Biochemist: The target is a bacterial short-chain dehydrogenase: MQKQLIAIVGAGSGVSAGVARKFGAEGFTVVLMARRAEALDERVAELKASGIQAHPLVADVTDPVSLAAAFATVEAEFGTPDVLHYNAGAITIGTPLEVSAAEVAGDFAVNVLGALECAHLVAPAMRERGSGTLLFTGGMLGVNPVASRVSAAIGKAGLRNLVFTLADELAADGITVGTVTIGGVVQAGTFFDPDAIAGSFWDLHTGAETGEVQFVES

The starting design is a 68-residue minibinder: MKEEKHELTEREIKILRALIRVYGGDEELIKEFFALIAKQEDLTSFRNYKDALEDFLEKNGYYDLYNQ

The two are predicted to dock like this:
């Protein structure tokens, strides 16, 4: 029985922490990637305290060289991930006429282009293996936009389209591609609890759900 | 070598305040955040302030500023 590997890009204390706990509890080795080493060490220590094999790796999703180096380290030390979870995001609060093109471009680099780059870095090896899962943290702003959050709305819409086109391209290769499109503020002890959301990512991985889970309270 | 602390513009302050309010923070939470960052010397870009805000909000039970 070979231990499986999840690489989580944009690791924080919300959705990605829930995903790390869920996959870790299912026996996955967890590699957490984020820009800041100190925050990563804290999150890794918490997972280890729960008996989960966890490892930090510094990476900036807006820097293709940094990303390539991080995934080369993952490959060398752990092998090709069984699951990639892209959770990085960015937002500038402001309406279309208040935000600058530069601000939107910067947020788009995190919300969409980083996800695309991670797919470039892991999908070829997953295709050669004939197995893999790509998971993306989405948001209902991409479906039901709010003007004052236009930069994230653009990003979540772009990410959603990337997910659907990746799914189409990789369908014949034995690779699962899915997204959880979250419709509320992520907060422990609410409907939008990170552990509840992580259950939907697990369901996408196992095939209990396919394509997109719209995680909305109704 | 010590880089200079980034001076927040009026727009940047409005952005930070708006983010706190979007996630349910009140004026007291806003005041607390700005008091915290006033003491931090390693905030050399607006990106560093946004990182500090994420950390602060997480400690107060709010996560993932961009997932909605």
């Amino acid at each position: 029985m070979q231990k499986q590997l999840i690489a989580i890009v944009g690791a924080g204390s919300g959705v990605s922490a829930g995903v790390a706990r869920k996959f870790g509890a299912e026996g996955f080795t967890v590699v957490l990637m984020a820009r800041r080493a100190e925050a990563l060490d804290e999150r890794v220590a918490e997972l280890k305290a729960s008996g989960i094999q966890a490892h930090p790796l510094v990476a900036d999703v807006t820097d293709p060289v940094s990303l390539a180096a991080a995934f080369a380290t993952v490959e060398a030390e752990f092998g090709t991930p069984d699951v990639l979870h892209y959770n990085a995001g960015a937002i500038t609060i402001g309406t279309p006429l208040e935000v600058s093109a530069a601000e939107v471009a910067g947020d788009f680099a995190v919300n969409v282009l980083g996800a695309l780059e991670c797919a470039h870095l892991v999908a070829p090896a997953m295709r050669e293996r004939g197995s893999g899962t790509l998971l993306f943290t989405g948001g209902m702003l991409g479906v039901n936009p709010v003007a004052s959050r236009v930069s994230a709305a653009i990003g979540k819409a772009g990410l959603r389209n990337l997910v659907f086109t990746l799914a189409d391209e990789l369908a014949a290769d034995g690779i699962t591609v899915g997204t959880v499109t979250i419709g509320g503020v992520v907060q422990a002890g609410t409907f939008f609890d990170p552990d509840a959301i992580a259950g939907s990512f697990w369901d996408l991985h196992t095939g209990a759900e396919t394509g997109e889970v719209q995680f909305v309270e109704s | 070598m010590k880089e200079e602390k980034h001076e927040l513009t009026e727009r940047e302050i409005k952005i930070l305040r708006a983010l706190i309010r979007v996630y349910g923070g009140d004026e007291e939470l806003i005041k607390e955040f700005f008091a915290l960052i006033a003491k931090q010397e390693d905030l050399t870009s607006f990106r560093n302030y946004k990182d500090a805000l994420e950390d602060f909000l997480e400690k107060n039970g709010y996560y993932d500023l961009y997932n909605q």

How does it sit?

Structural biologist: All structures and binding effects here are computed, and would need testing by experiment. The binder's first helix rests against target Thr92 and Ile93, its third helix presents carboxylates to target Arg35, Arg36 and Arg43, and its tail runs past target Gly14 and Gly89.

Biochemist: Binder Tyr23 leans on target Val185. What does p.Tyr23Met do?

Structural biologist: It is predicted to weaken binding. No reliable pose emerges, so contacts cannot explain why.

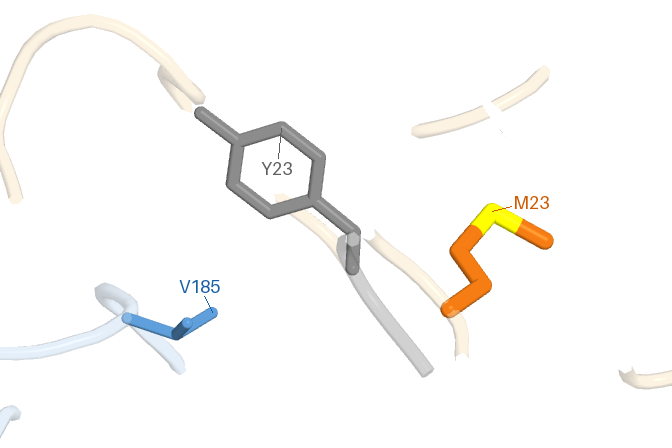
p.Tyr23Met overlaid on the earlier pose near target Val185, with the old side chain gray, the new orange and target residues blue. Dashes in these pictures mark polar contacts in a single prediction; some don't hold up in repeat predictions, and the text doesn't count them.

Biochemist: In p.Val22Ala/p.Tyr66Asp, the original valine touches target Ile93 and Arg149, while the tyrosine lies along target residues Asn87 to Ile91.

Structural biologist: Predicted binding is essentially unchanged, so the parent sequence stays. Binder Ala22 still meets target Ile93, while Asp66 has no stable partner. A new contact between binder Leu19 and target Ile91 may compensate.

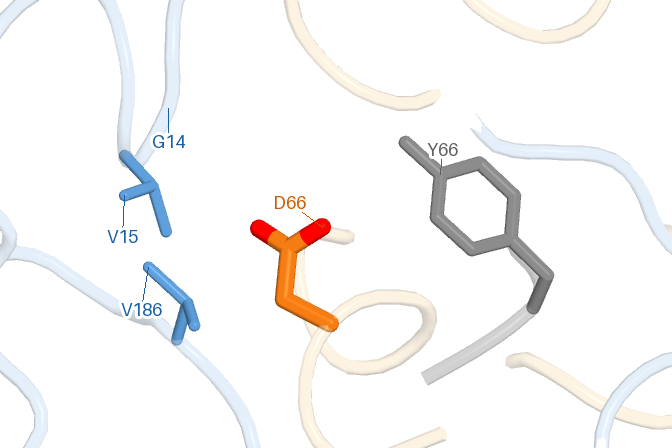
p.Tyr66Asp near target Gly14, Val15 and Val186, with the old binder overlaid on the new pose.

Biochemist: And p.Lys50Leu/p.Asn67Tyr? The lysine hydrogen-bonds to target Ile91's backbone, the asparagine to target Lys156.

Structural biologist: That is predicted to be deleterious. The variant cannot be placed confidently; losing those polar groups may contribute.

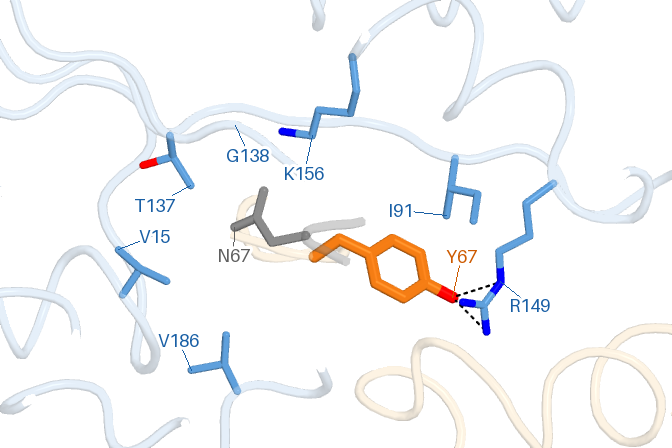
p.Asn67Tyr near target Thr137 and Lys156.

Biochemist: Binder Arg11 engages target Glu103 and the Glu98 backbone, and binder Tyr66 the target's Asn87 backbone. What about p.Arg11Tyr/p.Tyr66Asp?

Structural biologist: Predicted binding is reduced, and the pose is uncertain. Since Asp66 is tolerated in another pairing, losing the arginine's salt bridge is the likelier cause.

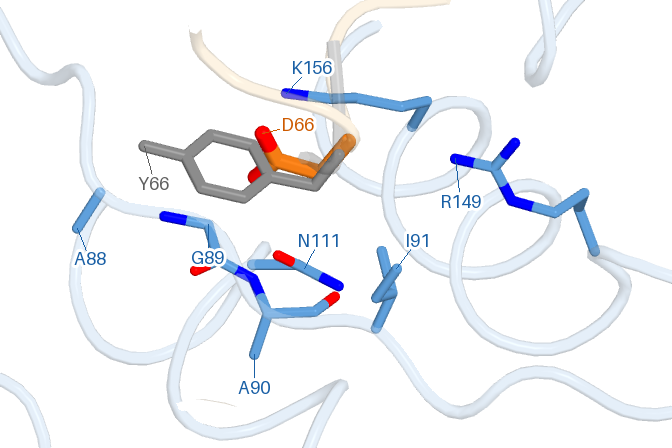
p.Tyr66Asp beside target Ala88, Gly89, Ala90 and Ile91.

Biochemist: What of p.Ile15Gln/p.Leu19Phe, where the old residues touch target Thr92 and Ile93, respectively?

Structural biologist: It is predicted to strengthen binding greatly and becomes the parent sequence. Binder Gln15 hydrogen-bonds to target Ile93's backbone, and binder Phe19 meets target Ile91. An amide can satisfy exposed backbone as isoleucine cannot, though either substitution could supply the gain.

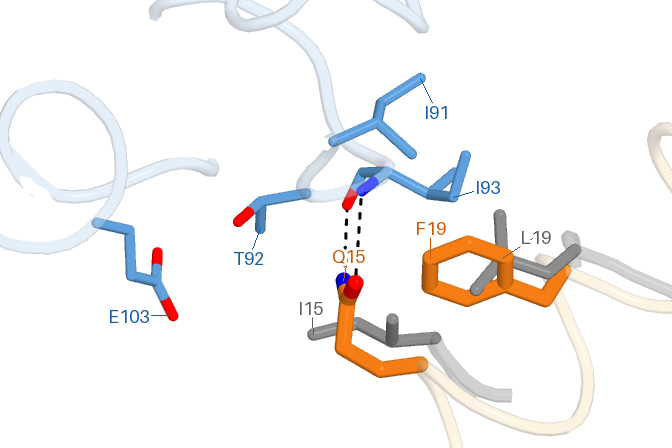
p.Ile15Gln/p.Leu19Phe beside target Ile91, Thr92 and Ile93.

Biochemist: Take p.Asp55Trp/p.Glu58Leu. The aspartate pairs with target Arg36, the glutamate with target Arg43 and Ser13.

Structural biologist: Predicted binding is sharply reduced. Binder Trp55 finds no lasting contact, and Leu58 merely rests on target Ser13. Removing both salt bridges probably accounts for it.

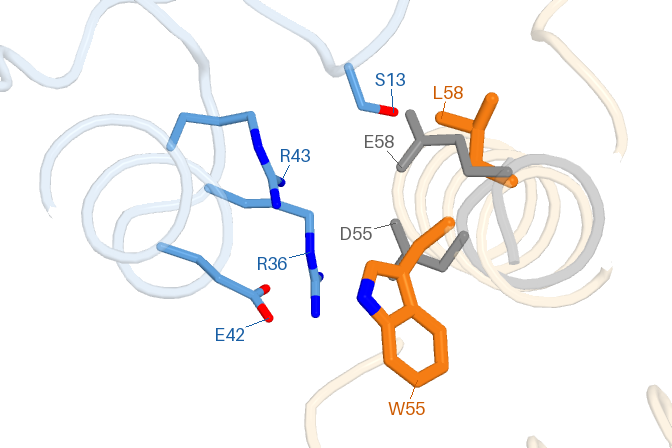
p.Asp55Trp/p.Glu58Leu near target Ser13, Arg36 and Arg43.

Biochemist: Binder Tyr23 contacts target Val185, and binder Asp51 bridges target Arg35 and Arg36. How does p.Tyr23Ala/p.Asp51Leu fare?

Structural biologist: It is less likely to bind, by the model. Alanine loses the contact, and leucine only grazes the arginines, whose charge it cannot balance.

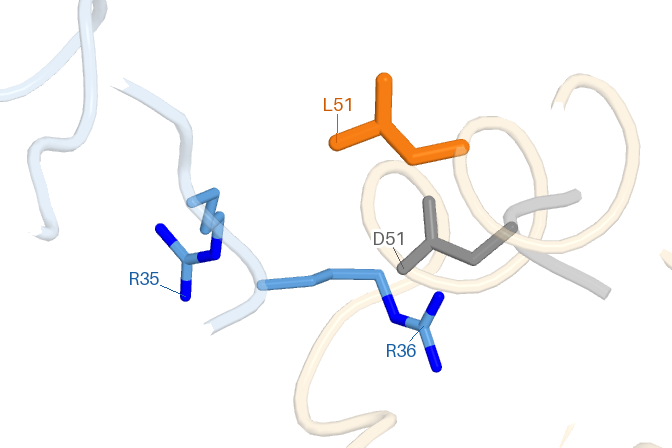
p.Asp51Leu beside target Arg35 and Arg36.

Biochemist: And p.Tyr23Phe/p.Asp51Glu, starting from those same contacts?

Structural biologist: This is predicted to weaken binding. Phenylalanine has no steady partner, and glutamate keeps the salt bridge to target Arg35 but not Arg36. Side-chain length may matter alongside charge.

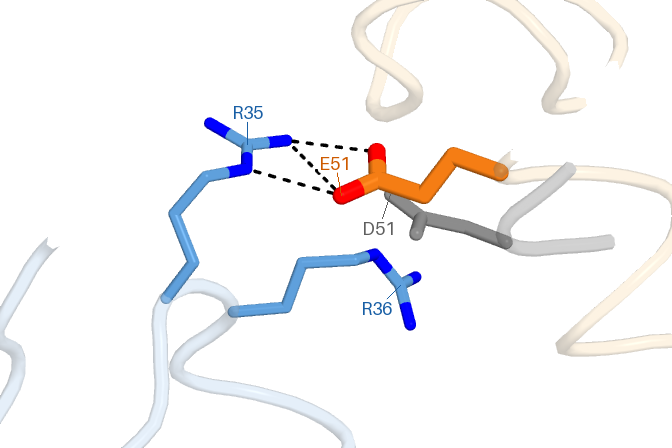
p.Asp51Glu beside target Arg35 and Arg36.

Biochemist: For p.Val22Ile/p.Tyr66Gln, the valine sits against target Ile93 and Arg149, and the tyrosine now covers target Gly89 to Ile91.

Structural biologist: The pair is predicted to be neutral and is not kept. Isoleucine preserves both contacts, while glutamine retains only target Gly89, suggesting the ring is dispensable.

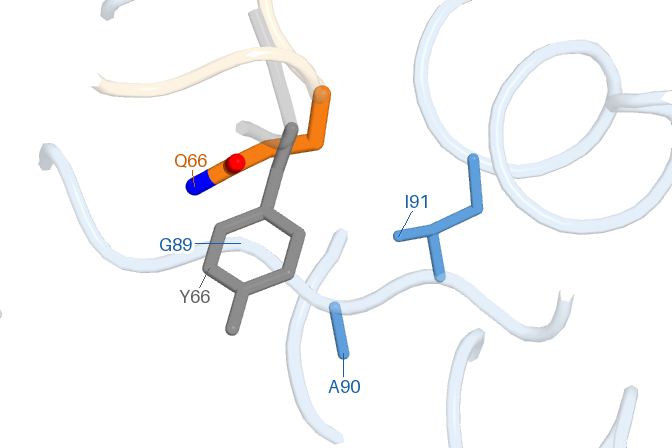
p.Tyr66Gln beside target Gly89, Ala90 and Ile91.

Biochemist: What about p.Asp51Gln/p.Tyr62Met? The aspartate bridges target Arg35 and Arg36; the tyrosine just brushes target Gln187.

Structural biologist: It is predicted to be strongly deleterious. Binder Gln51 hydrogen-bonds to target Arg35 but forms no salt bridge, and binder Met62 makes no stable contact. The missing charge is the likelier reason.

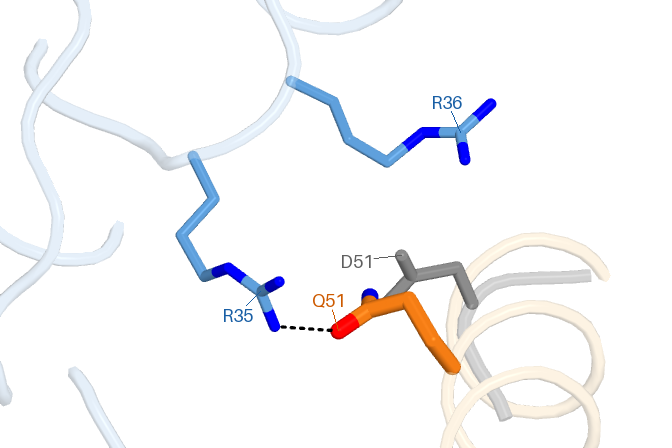
p.Asp51Gln beside target Arg35 and Arg36.

Biochemist: Binder Tyr23 still rests on target Val185. What does p.Tyr23Met do in this parent sequence?

Structural biologist: Here predicted binding is improved, and the substitution is carried forward. Methionine hardly reaches target Val185, but the binder shifts, bringing its Leu65 onto target Val186 and its Gln68 to target Arg35 and Val110. The effect apparently depends on binder positions 15 and 19, the only differences from the earlier variant with this substitution.

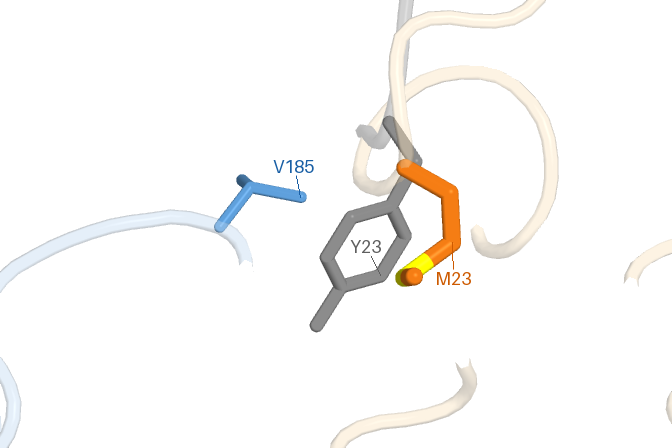
p.Tyr23Met near target Val185.

Biochemist: Consider p.Lys14Asn/p.Gln68Arg. The lysine has no regular target partner; the glutamine touches target Val110 and bonds backbone to backbone with target Arg35.

Structural biologist: Predicted binding is reduced. The pose moves and binder Arg68 is left unengaged, perhaps because positive charge is unwelcome near target Arg35.

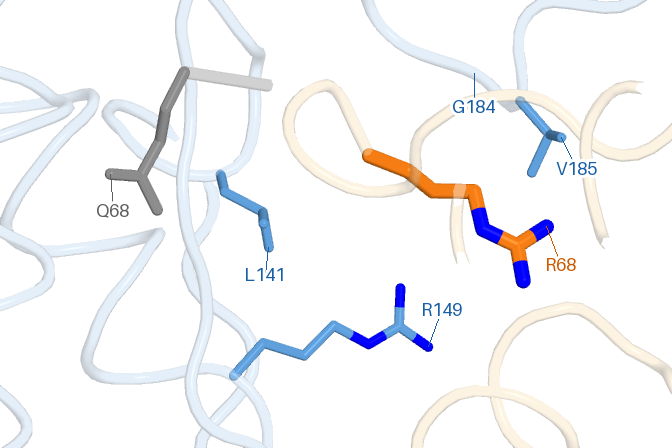
p.Gln68Arg near target Leu141, Arg149 and Val185, with the old binder overlaid on the new pose.

Biochemist: And p.Val22Gln/p.Leu65Phe? The valine meets target Ile93 and Arg149, the leucine target Val186.

Structural biologist: The model makes this variant less likely to bind. Glutamine keeps only target Ile93, and the phenylalanine's backbone bonds to target Arg149. The binder repositions and its Asn67 and Gln68 lose backbone hydrogen bonds, a plausible cost.

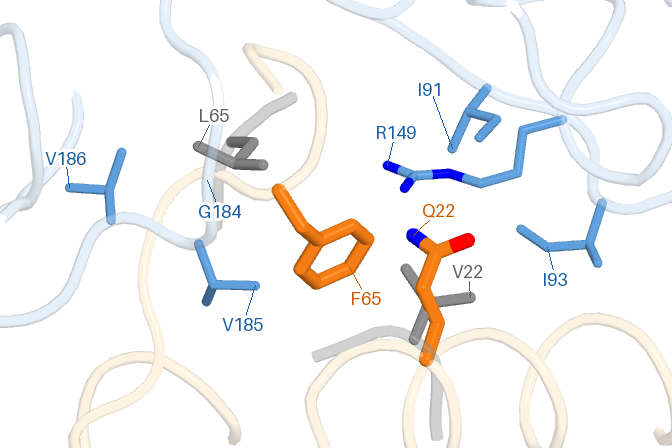
p.Val22Gln/p.Leu65Phe near target Ile93, Arg149 and Val186.

Biochemist: Binder Glu54 and Asp55 both pair with target Arg36. What follows from p.Glu54Asp/p.Asp55Phe?

Structural biologist: It is predicted to weaken binding. In an altered pose, the shorter acid disengages and phenylalanine lies against target Ala39 and Glu42. Target Arg36 also loses its bridge to binder Asp51, so poorer charge pairing seems responsible.

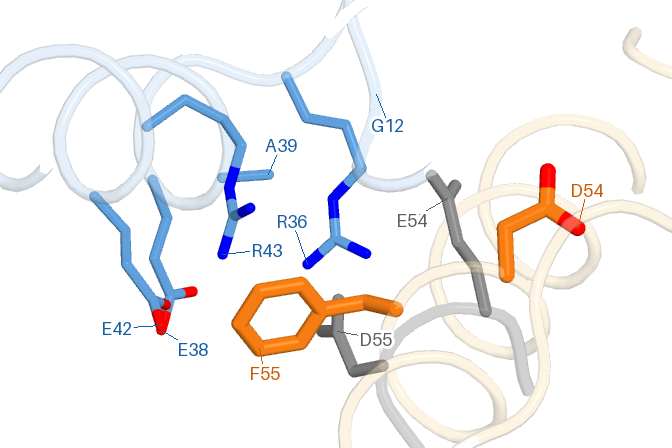
p.Glu54Asp/p.Asp55Phe near target Arg36, Ala39 and Glu42.

Biochemist: What about p.Asp51Ala alone, at the residue bridging target Arg35 and Arg36?

Structural biologist: That is predicted to be deleterious. Alanine still touches target Arg36, but both salt bridges vanish and the binder shifts. This isolates position 51 and supports a role for its carboxylate.

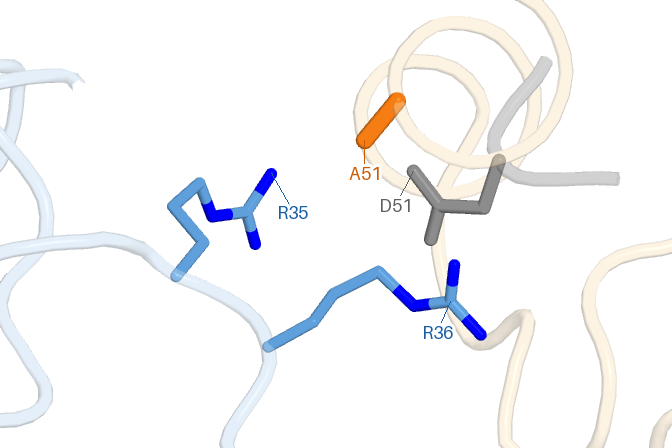
p.Asp51Ala beside target Arg35 and Arg36.

Biochemist: In p.Phe19Leu/p.Arg47Gln, the phenylalanine contacts target Ile91, while the arginine pairs with target Asp60 and lies against target Arg35.

Structural biologist: The pair is predicted to be beneficial and gives the new parent sequence. Leucine returns to target Ile93, glutamine only skims target Arg35, and binder Asp64 gains target Gly14 and Val15. Relieving repulsion between the arginines may outweigh the lost salt bridge, although neither substitution is tested alone.

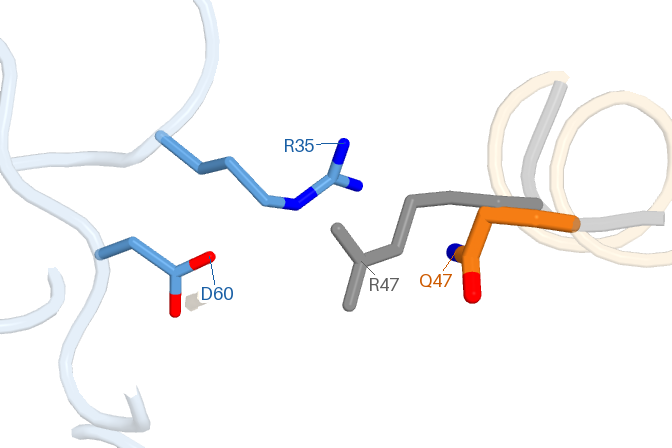
p.Arg47Gln near target Arg35 and Asp60.

Biochemist: How about p.Val22Ile/p.Met23Gln? The valine touches target Ile93 and Arg149; the methionine grazes target Val185.

Structural biologist: Predicted binding is reduced. Both positions keep their contacts, which leaves the drop unexplained.

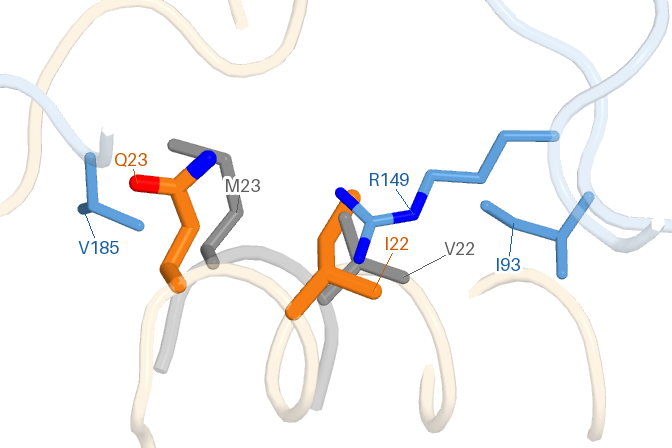
p.Val22Ile/p.Met23Gln near target Ile93, Arg149 and Val185.

Biochemist: And p.Asp55Leu/p.Tyr63Gln? The aspartate pairs with target Arg36, and the tyrosine covers target Ser13 and Gly14.

Structural biologist: It is predicted to weaken binding. Glutamine hydrogen-bonds to the backbones of target Ser13 and Ala188, but leucine has no stable partner. The lost salt bridge may dominate.

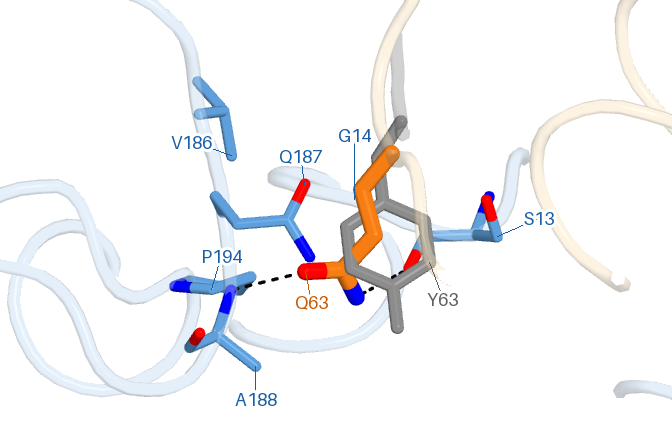
p.Tyr63Gln near target Ser13, Gly14 and Ala188.

Biochemist: Which design ranks highest overall?

Structural biologist: The one carrying p.Ile15Gln/p.Tyr23Met/p.Arg47Gln, with Leu19 restored: MKEEKHELTEREIKQLRALIRVMGGDEELIKEFFALIAKQEDLTSFQNYKDALEDFLEKNGYYDLYNQ

Its interface is confidently modelled, and predicted binding is greatly improved over the start.

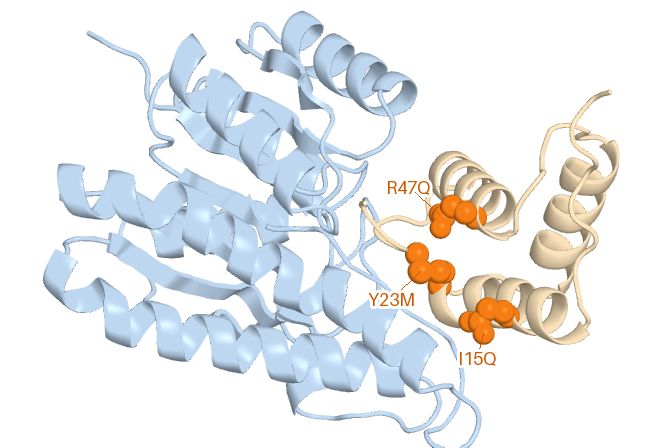
The final complex, with the target pale blue, the binder pale orange and side chains differing from the start as orange spheres.

Biochemist: So what does this target want from a binder?

Structural biologist: The predictions favor acids at binder positions 51, 55 and 58, facing target Arg35, Arg36 and Arg43, with neutral glutamine nearby at 47. The evidence is clearest for Asp51, where even glutamate appears a poor replacement.

On the binder's first helix, they favor Arg11 against target Glu103, Gln15 bonding to target Ile93's backbone, and aliphatic residues at 18, 19 and 22 around that isoleucine. Binder Met23 helps only in a suitable background. The tail holds on through binder Tyr63 and Asp64 and through backbone hydrogen bonds, while position 66 seems tolerant.

They argue against replacing the acids with hydrophobic or neutral residues, putting positive charge beside target Arg35, and making substitutions that dislodge the tail.